Nanobody substitutions at the active-site face of a bacterial thioredoxin

The binder covered the active-site face of thioredoxin from an Alphaproteobacteria bacterium, a surface formed by an exposed tryptophan, neighbouring loops with accessible backbone, and an acidic patch to one side. All structures and binding effects described here were computed rather than measured, and may be mistaken.

Target sequence: MKVINDGEFAAEIQNSDVPVLVDFFAEWCSPCRQLTPVLEEVSNELGGKLKVVKMNIDDSPETPTNFGVRGIPTLIMFKNGEAVATHTGAMTKSKLTAWLNEQLD

Starting nanobody sequence: QVQLVESGGGLVQAGGSLRLSCAASGFTFEVWRMEWYRQAPGKEREGLAGIDNDGHGTRYADSVKGRFTISRDNAKNTVYLQMNSLKPEDTAVYYCNVYVYASPDLYLIYWGQGTQVTVSA

Structure prediction before any mutation:
């Protein structure tokens, strides 16, 4: 999965033809590391209906601050450039899949 | 309630040194990782240094490695940033933060208000 920074964020969200899921993480965050392979599995199963990117909050603190991220991991889904759903905390694959299906209809 | 209060900022000449402090309250300080960040006018906030709960694990951004040293005093609930060989480009507001365990699935993030450092040529 692509890691993007504060400077790339606007373009990645605005230029996407599909919803964008942003995973806010840090390298020292154990639940963040556990979520990554789960995100990769679910992203592959969705077959391009969802774009998944990651943002390292240590390297790119401006975006998580602007969107009110108060914990990690945090997932925010963007549709048409707007934040439409937020989940704070790691999830199992089954919970992540259910949550994403609710957002993607 | 978690509070972080930075202090020790001010005006300093290039080549000089400054020691920042971040006083912490409202949580069990000695169990959590602490970090320092800065934000210059018109620039993105950048991470500078981090330190593990026991003081042994540290990391530094390449831009400050060798010049800045992070440390902590768990008896005083305080984290420090020793800044040496300061340059005008180090002029910024400096912030500390803490990541507090909330559950096996989540860390919560708290920030201080910041302290201004100005390095004159």
């Amino acid at each position: 999965m692509k890691v993007i920074n504060d400077g790339e964020f606007a373009a990645e969200i605005q230029n996407s033809d599909v919803p964008v899921l942003v995973d806010f993480f840090a390298e020292w965050c154990s639940p963040c590391r556990q979520l990554t392979p789960v995100l990769e599995e679910v992203s592959n199963e969705l077959g391009g209906k969802l774009k998944v990117v990651k943002m390292n909050i240590d390297d790119s603190p401006e975006t998580p601050t602007n969107f009110g991220v108060r914990g990690i991991p945090t997932l925010i889904m963007f549709k048409n450039g707007e934040a439409v759903a937020t989940h704070t905390g790691a999830m199992t694959k089954s919970k992540l899949t259910a949550w994403l299906n609710e957002q993607l209809d | 309630q978690v509070q972080l209060v930075e202090s020790g900022g001010g005006l300093v000449q290039a080549g000089g040194s400054l020691r920042l402090s971040c006083a912490a309250s409202g949580f069990t300080f000695e169990v959590w990782r602490m970090e320092w960040y800065r934000q210059a006018p018109g620039k993105e906030r950048e991470g500078l240094a981090g330190i593990d709960n026991d003081g042994h694990g540290t990391r530094y951004a390449d831009s400050v490695k060798g010049r800045f040293t992070i440390s902590r005093d768990n008896a005083k609930n305080t984290v420090y940033l020793q800044m040496n060989s300061l340059k005008p480009e180090d002029t910024a507001v400096y912030y500390c933060n803490v990541y507090v365990y909330a559950s096996p699935d989540l860390y919560l993030i708290y920030w201080g208000q910041g302290t201004q450092v100005t390095v004159s040529a």

Numbering runs sequentially along each chain and follows no antibody scheme. At the start, the binder's CDR3 loop lay across target Trp28 and Pro31 and formed backbone hydrogen bonds with Arg70, Ile72 and Ala90. Its framework and CDR2 faced the acidic region around target Asp58.

1. Changing framework Glu46 to Asp left predicted binding essentially unchanged. Both side chains only grazed target Pro61, so shortening the acid had little to disturb. The starting nanobody remained the best design so far.

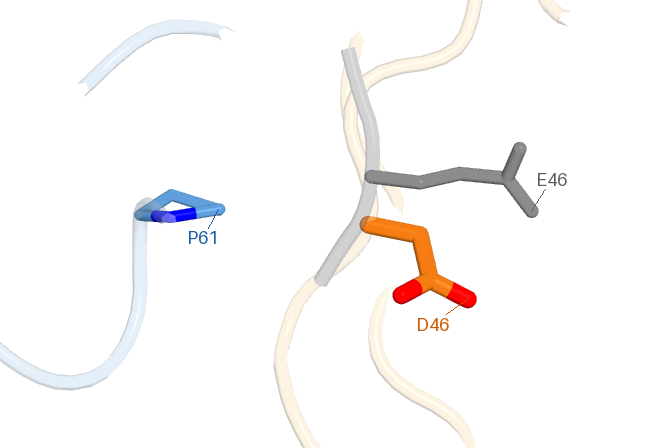
Glu46 to Asp near target Pro61, with the old side chain in gray, the new one in orange and target residues in blue. In every panel, a dashed line is a polar contact in that particular model; some don't hold up in repeat predictions, and the text doesn't count them.

2. Four CDR3 substitutions, Leu106 to Ile, Tyr107 to Arg, Leu108 to Asn and Ile109 to Leu, were together predicted to weaken binding severely. The mutant could not be placed reliably on the target. The original stretch had covered target Trp28, Pro31, Gly71, Ile72 and Thr88 and supplied backbone hydrogen bonds to Arg70 and Ile72. Putting a charge where a ring had met nonpolar surface may have been costly, but no single substitution could be blamed, and none was kept.

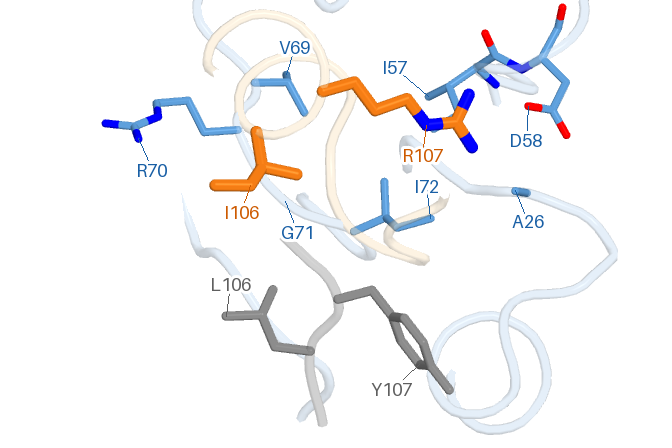
Leu106 to Ile and Tyr107 to Arg, with the mutant laid onto the earlier design's pose near target Ile57, Asp58, Arg70, Gly71 and Ile72.

3. Asp52 to Asn, in CDR2, was predicted to strengthen binding. Neither residue made a lasting contact with the target. Elsewhere, binder Glu44 and Arg45 settled against target Asn66 and Thr65, and binder Arg59 gained a hydrogen bond to the backbone of Asp58. Removing a negative charge may have eased the approach to an acidic surface, though that is an inference. This mutant became the best design so far.

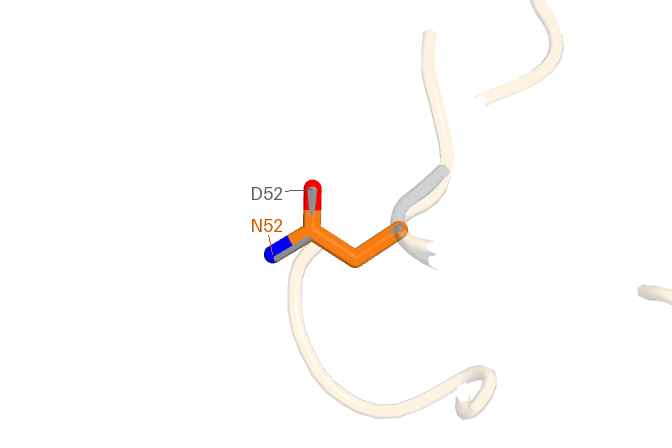
Asp52 to Asn, with the old binder laid onto the mutant's pose and no target residue near enough to draw.

4. Replacing CDR3 Tyr99 with Ser was predicted to strengthen binding greatly. The tyrosine had pressed against target Trp28, Ile57, Gly71 and Ile72, whereas serine reached only Trp28. Binder Trp32 now met Trp28 too, and Arg45 moved from target Thr65 to Pro61, while binder Ile109 lost its side-chain contact with Arg70. The large ring had probably crowded the interface, so that a smaller residue allowed a better fit despite touching less. Ser99 was carried forward.

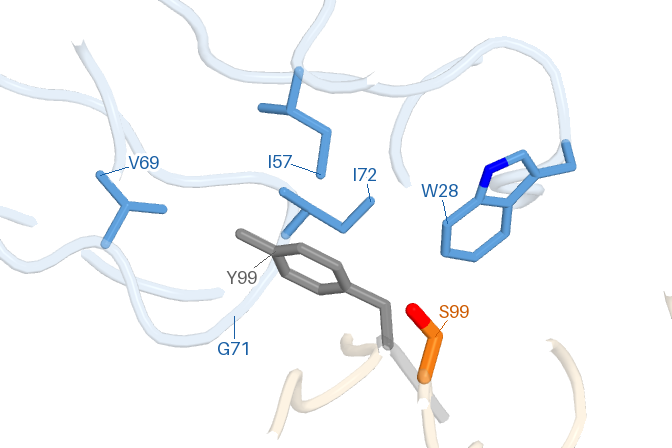
Tyr99 to Ser among target Trp28, Ile57, Val69, Gly71 and Ile72.

5. With CDR3 Asp105 changed to Thr, the prediction was for much weaker binding. Threonine kept both the backbone hydrogen bond and the close contact with target Ala90. The losses lay farther away: binder Arg45's hydrogen bond to Glu62, Arg59's salt bridge with Asp59, and Ile109's contact with Gly71. A side chain that branches next to the backbone may have bent the loop and shifted the whole binder. Asp105 stayed.

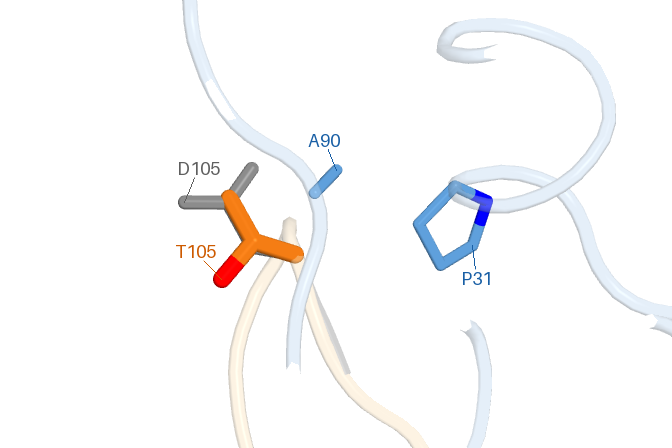
Asp105 to Thr beside target Pro31 and Ala90.

6. Leu108 to Ile, also in CDR3, was predicted to weaken binding. Either residue only brushed target Arg70 and Gly71, so the contacts did not explain the result. Isoleucine's branching may have been awkward between binder Tyr107 and Ile109, which both hydrogen-bonded to the target through their backbones. Leucine was retained.

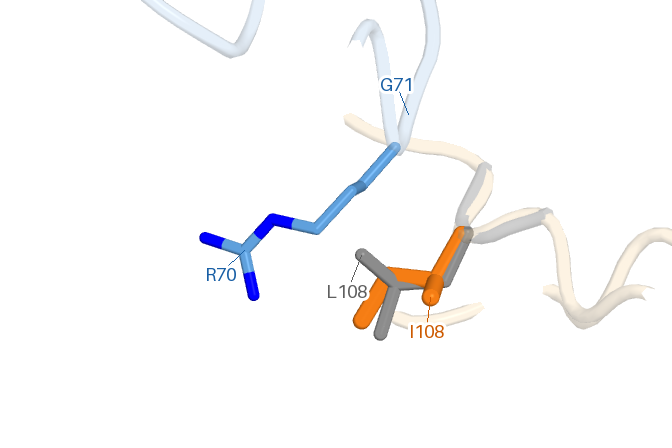
Leu108 to Ile near target Arg70 and Gly71.

7. Substituting CDR3 Leu106 with Pro was predicted to weaken binding drastically. Leucine had rested against target Gly71 and Thr88, and with proline no dependable binding arrangement emerged. Proline has a shorter reach, lacks a backbone NH and restricts the chain. It probably both removed a nonpolar contact and distorted the segment running between target Ala90 and Ile72. The mutant was dropped.

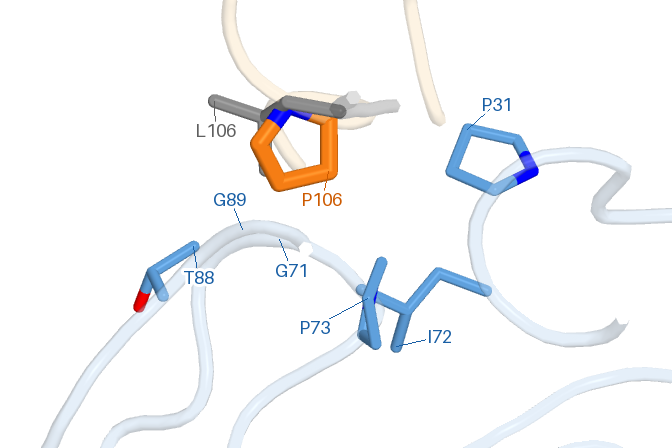
Leu106 to Pro among target Pro31, Gly71, Ile72, Pro73, Thr88 and Gly89.

8. Framework Gly47 to Tyr was predicted to strengthen binding. Glycine had scarcely reached target Asp58 and Pro61, while the new ring lay against Asp58. Binder Tyr37 also closed onto Asp58, Glu35 gained a hydrogen bond to Trp28, and Leu106 made contact with Ile72. The tyrosine appeared to fill a gap on the framework face and help seat the rest of the interface. This became the best design so far.

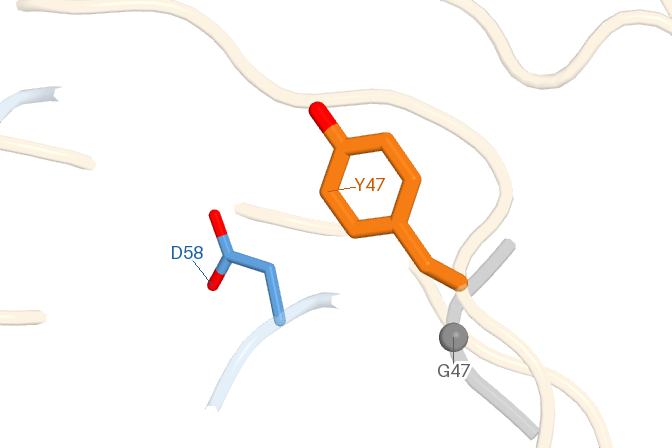
Gly47 to Tyr beside target Asp58.

9. A large loss of predicted binding followed the change of CDR3 Asp105 to Gly. The backbone hydrogen bond to target Ala90 survived, but the packing against that residue did not. Binder Tyr37, Leu106 and Ile109 also lost their packing against Asp58, Ile72 and Gly71, respectively. Taken with the threonine result, this suggested that the side chain at 105 helped to shape the loop, and that the backbone bond alone was insufficient. Glycine was not adopted.

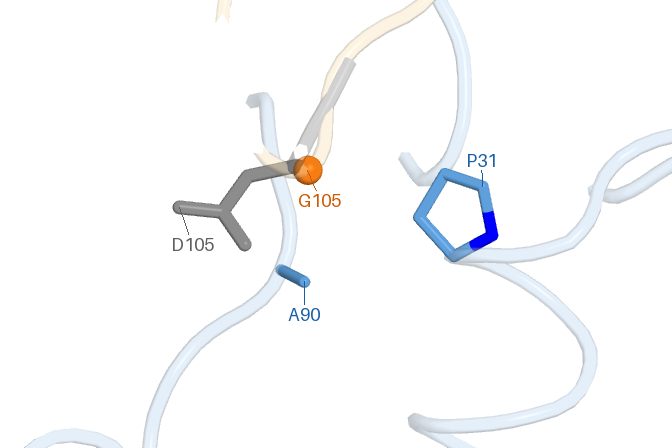
Asp105 to Gly beside target Pro31 and Ala90.

10. Phe29 to Tyr and Glu30 to Pro in CDR1, combined with Asp105 to Asn and Tyr107 to Phe in CDR3, were predicted to strengthen binding. The CDR1 positions had no persistent target contact before or after. Asn105 preserved aspartate's interactions with Ala90. Phe107 preserved tyrosine's contacts with target Trp28, Cys29 and Pro31 and its backbone bond to Ile72, so these did not need the hydroxyl. Binder Arg33 gained a salt bridge with Asp58, and Tyr101 met Pro31. Shedding two negative charges may have helped, but the credit could not be divided. All four substitutions entered the best design so far.

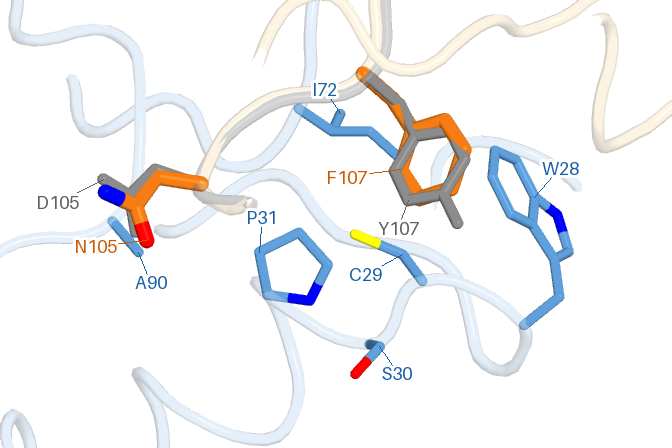
Tyr107 to Phe and Asp105 to Asn, with target Trp28, Cys29, Ser30, Pro31, Ile72 and Ala90.

11. A mutant combining framework Tyr47 to Gly with CDR3 Tyr101 to Asn, Asn105 to Gly and Leu108 to Asp was predicted to weaken binding sharply. Close packing disappeared between position 47 and target Asp58, between 101 and Pro31, and between 105 and Ala90. Asp108 stayed peripheral, and a new contact from binder Arg45 to Pro61 did not compensate. The earlier single substitutions made both glycines plausible culprits, although their shares here were unknown. The set was discarded.

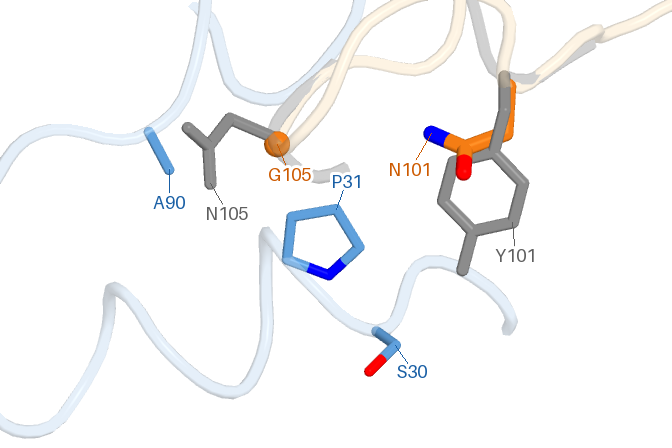
Asn105 to Gly and Tyr101 to Asn near target Ser30, Pro31 and Ala90.

12. CDR3 Ser99 to Gly made no appreciable difference to predicted binding. Glycine kept only a glancing contact with target Trp28. Binder Ile109 left Gly71 for Trp28 and Ile57, and Arg45 gained a salt bridge with Glu62. This fitted the idea that smallness mattered more at position 99 than the serine hydroxyl did. Ser99 remained in place.

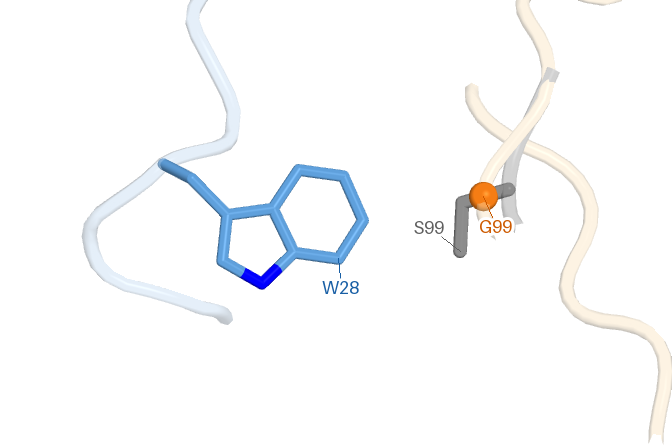
Ser99 to Gly beside target Trp28.

13. Exchanging framework Tyr47 for Gln was predicted to weaken binding. Glutamine still lay against target Asp58 and even added a hydrogen bond to it, but binder Arg33 lost its salt bridge to the same residue. A flexible amide may have supported the surrounding contacts less well than a rigid ring. Tyrosine was kept.

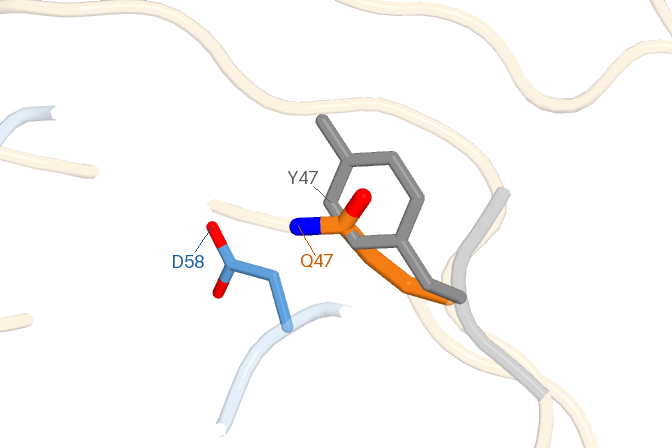
Tyr47 to Gln beside target Asp58.

14. CDR2 Asn52 to Ser, together with CDR3 Ser99 to Gly, Leu106 to Thr and Phe107 to Tyr, was predicted to weaken binding greatly. Positions 52 and 99 lost touch with target Trp28. Leucine at 106 had covered Gly71, Ile72, Thr88 and Gly89, whereas threonine only skimmed that area. Tyr107 held Trp28 and Ile72 but lost Cys29 and Pro31, and binder Arg33's salt bridge with Asp58 broke. Since Gly99 and Tyr107 had each been tolerated in other designs, the smaller, more polar Thr106 was the likeliest cause, though it was not tested alone. None was carried forward.

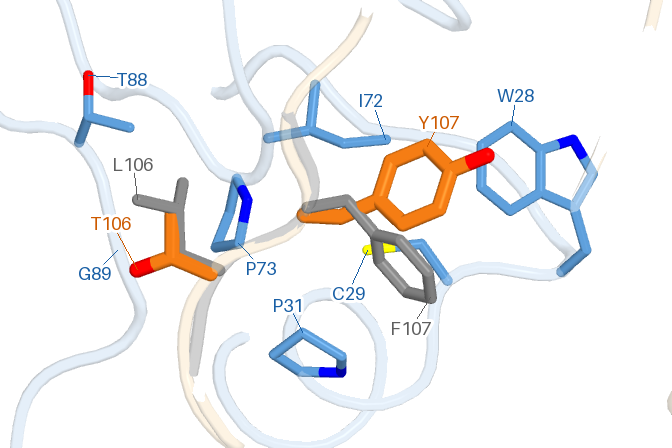
Phe107 to Tyr and Leu106 to Thr among target Trp28, Cys29, Pro31, Ile72, Pro73, Thr88 and Gly89.

15. Predicted binding held steady when CDR3 Leu108 was changed to Glu. Like leucine, glutamate made only slight contact with target Arg70 and Gly71, and it formed no salt bridge with the arginine. Tolerance of a charge here, but not of isoleucine, suggested that shape near the backbone mattered more than polarity. Leu108 stayed.

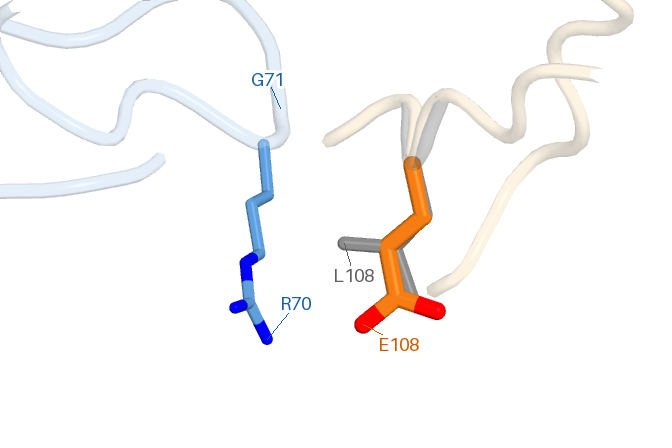
Leu108 to Glu near target Arg70 and Gly71.

16. Framework Tyr47 to Arg was predicted to weaken binding. Arginine lay against target Asp58 without forming a salt bridge, and binder Arg59 lost its own with Asp59. With binder Arg33 and Arg59 already serving the acidic patch, a further positive charge may have competed with them while giving up the ring's fit. The substitution was rejected.

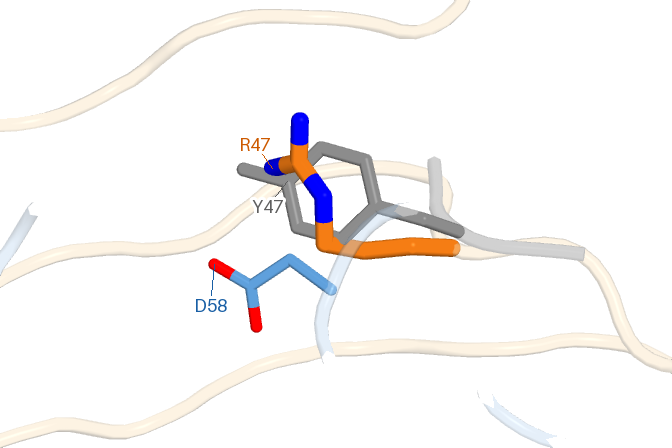
Tyr47 to Arg beside target Asp58.

17. Turning CDR3 Pro104 into Ile had a neutral effect on predicted binding. Both residues sat at the fringe of the interface, hardly reaching target Pro31. The loop apparently did not depend on proline's rigidity here, and the larger side chain found nothing new to cover. The best design so far was unchanged.

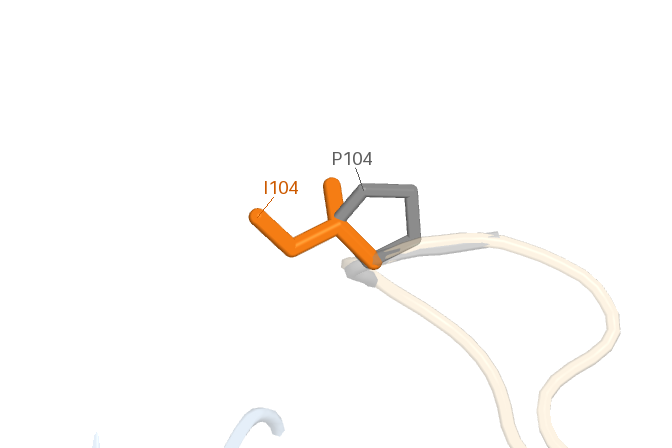
Pro104 to Ile, with no target residue close enough to be shown.

18. CDR3 Tyr101 to Val was predicted neither to strengthen nor to weaken binding. Valine gave up the ring's contact with target Pro31, and binder Leu106 drew away from Ile72. Both contacts therefore seemed dispensable in this setting, perhaps because binder Phe107 still covered those residues. Tyr101 was retained.

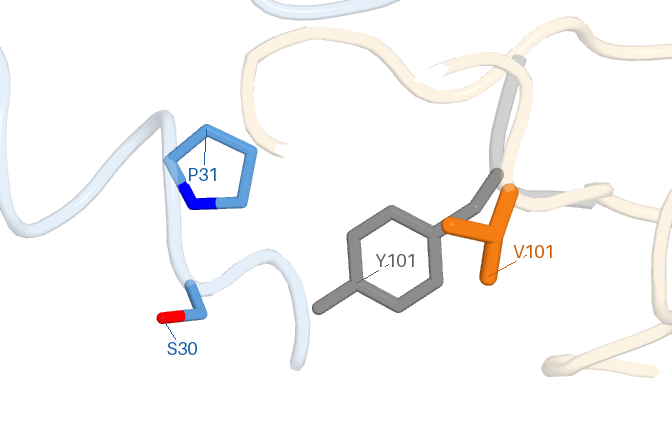
Tyr101 to Val near target Ser30 and Pro31.

19. Reverting framework Tyr47 to Gly on its own was predicted to weaken binding. Firm contact with target Asp58 shrank to a graze, mirroring mutant 8 and supporting the view that the ring filled useful space. Tyr47 stayed.

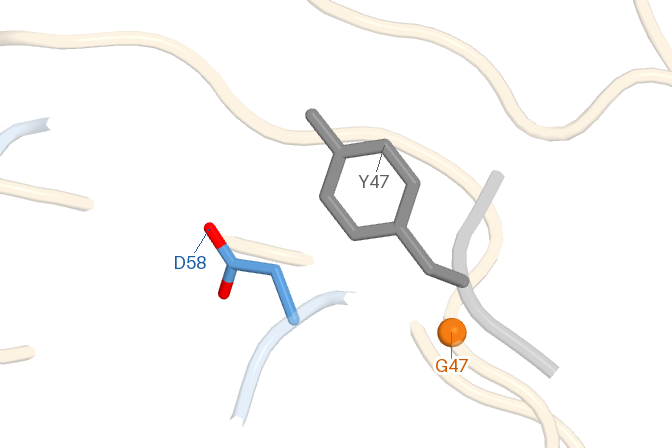
Tyr47 to Gly beside target Asp58.

The best design overall was mutant 10, which carried Phe29 to Tyr, Glu30 to Pro, Gly47 to Tyr, Asp52 to Asn, Tyr99 to Ser, Asp105 to Asn and Tyr107 to Phe. It was predicted to bind far more strongly than the starting nanobody, and its interface was modelled with confidence.

Final nanobody sequence: QVQLVESGGGLVQAGGSLRLSCAASGFTYPVWRMEWYRQAPGKEREYLAGINNDGHGTRYADSVKGRFTISRDNAKNTVYLQMNSLKPEDTAVYYCNVSVYASPNLFLIYWGQGTQVTVSA

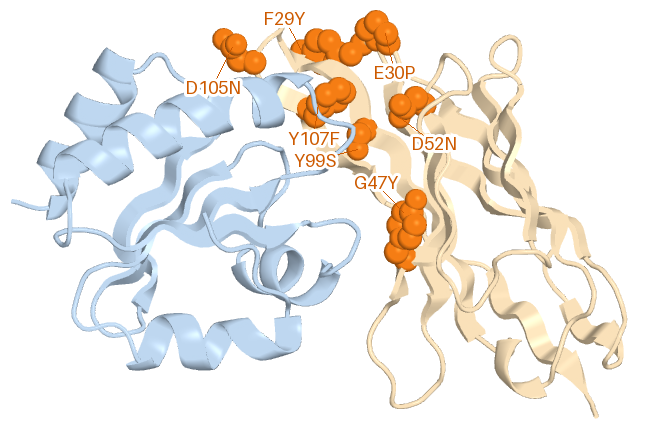
The whole final complex, with the target in pale blue, the binder in pale orange and the side chains that differ from the start as orange spheres.

For this target, the predictions favored a CDR3 whose backbone at positions 105, 107 and 109 hydrogen-bonded to target Ala90, Ile72 and Arg70. The preferred side chains were Asn or Asp at 105, Leu at 106 over target Gly71, Ile72, Thr88 and Gly89, and an aromatic ring at 107 over Trp28, Cys29 and Pro31. Position 99 did best with a small residue beside Trp28. At the acidic patch, the favored arrangement was Tyr47 and Tyr37 against Asp58, Arg33 and Arg59 paired with Asp58 and Asp59, and neutral Asn at 52. Positions 46, 101 and 104 each tolerated a substitution, and 108 accepted Glu, all without predicted gain. The predictions argued against a bulky ring at 99, Gly or Thr at 105, Pro at 106, Ile at 108, and Gly, Gln or Arg at 47.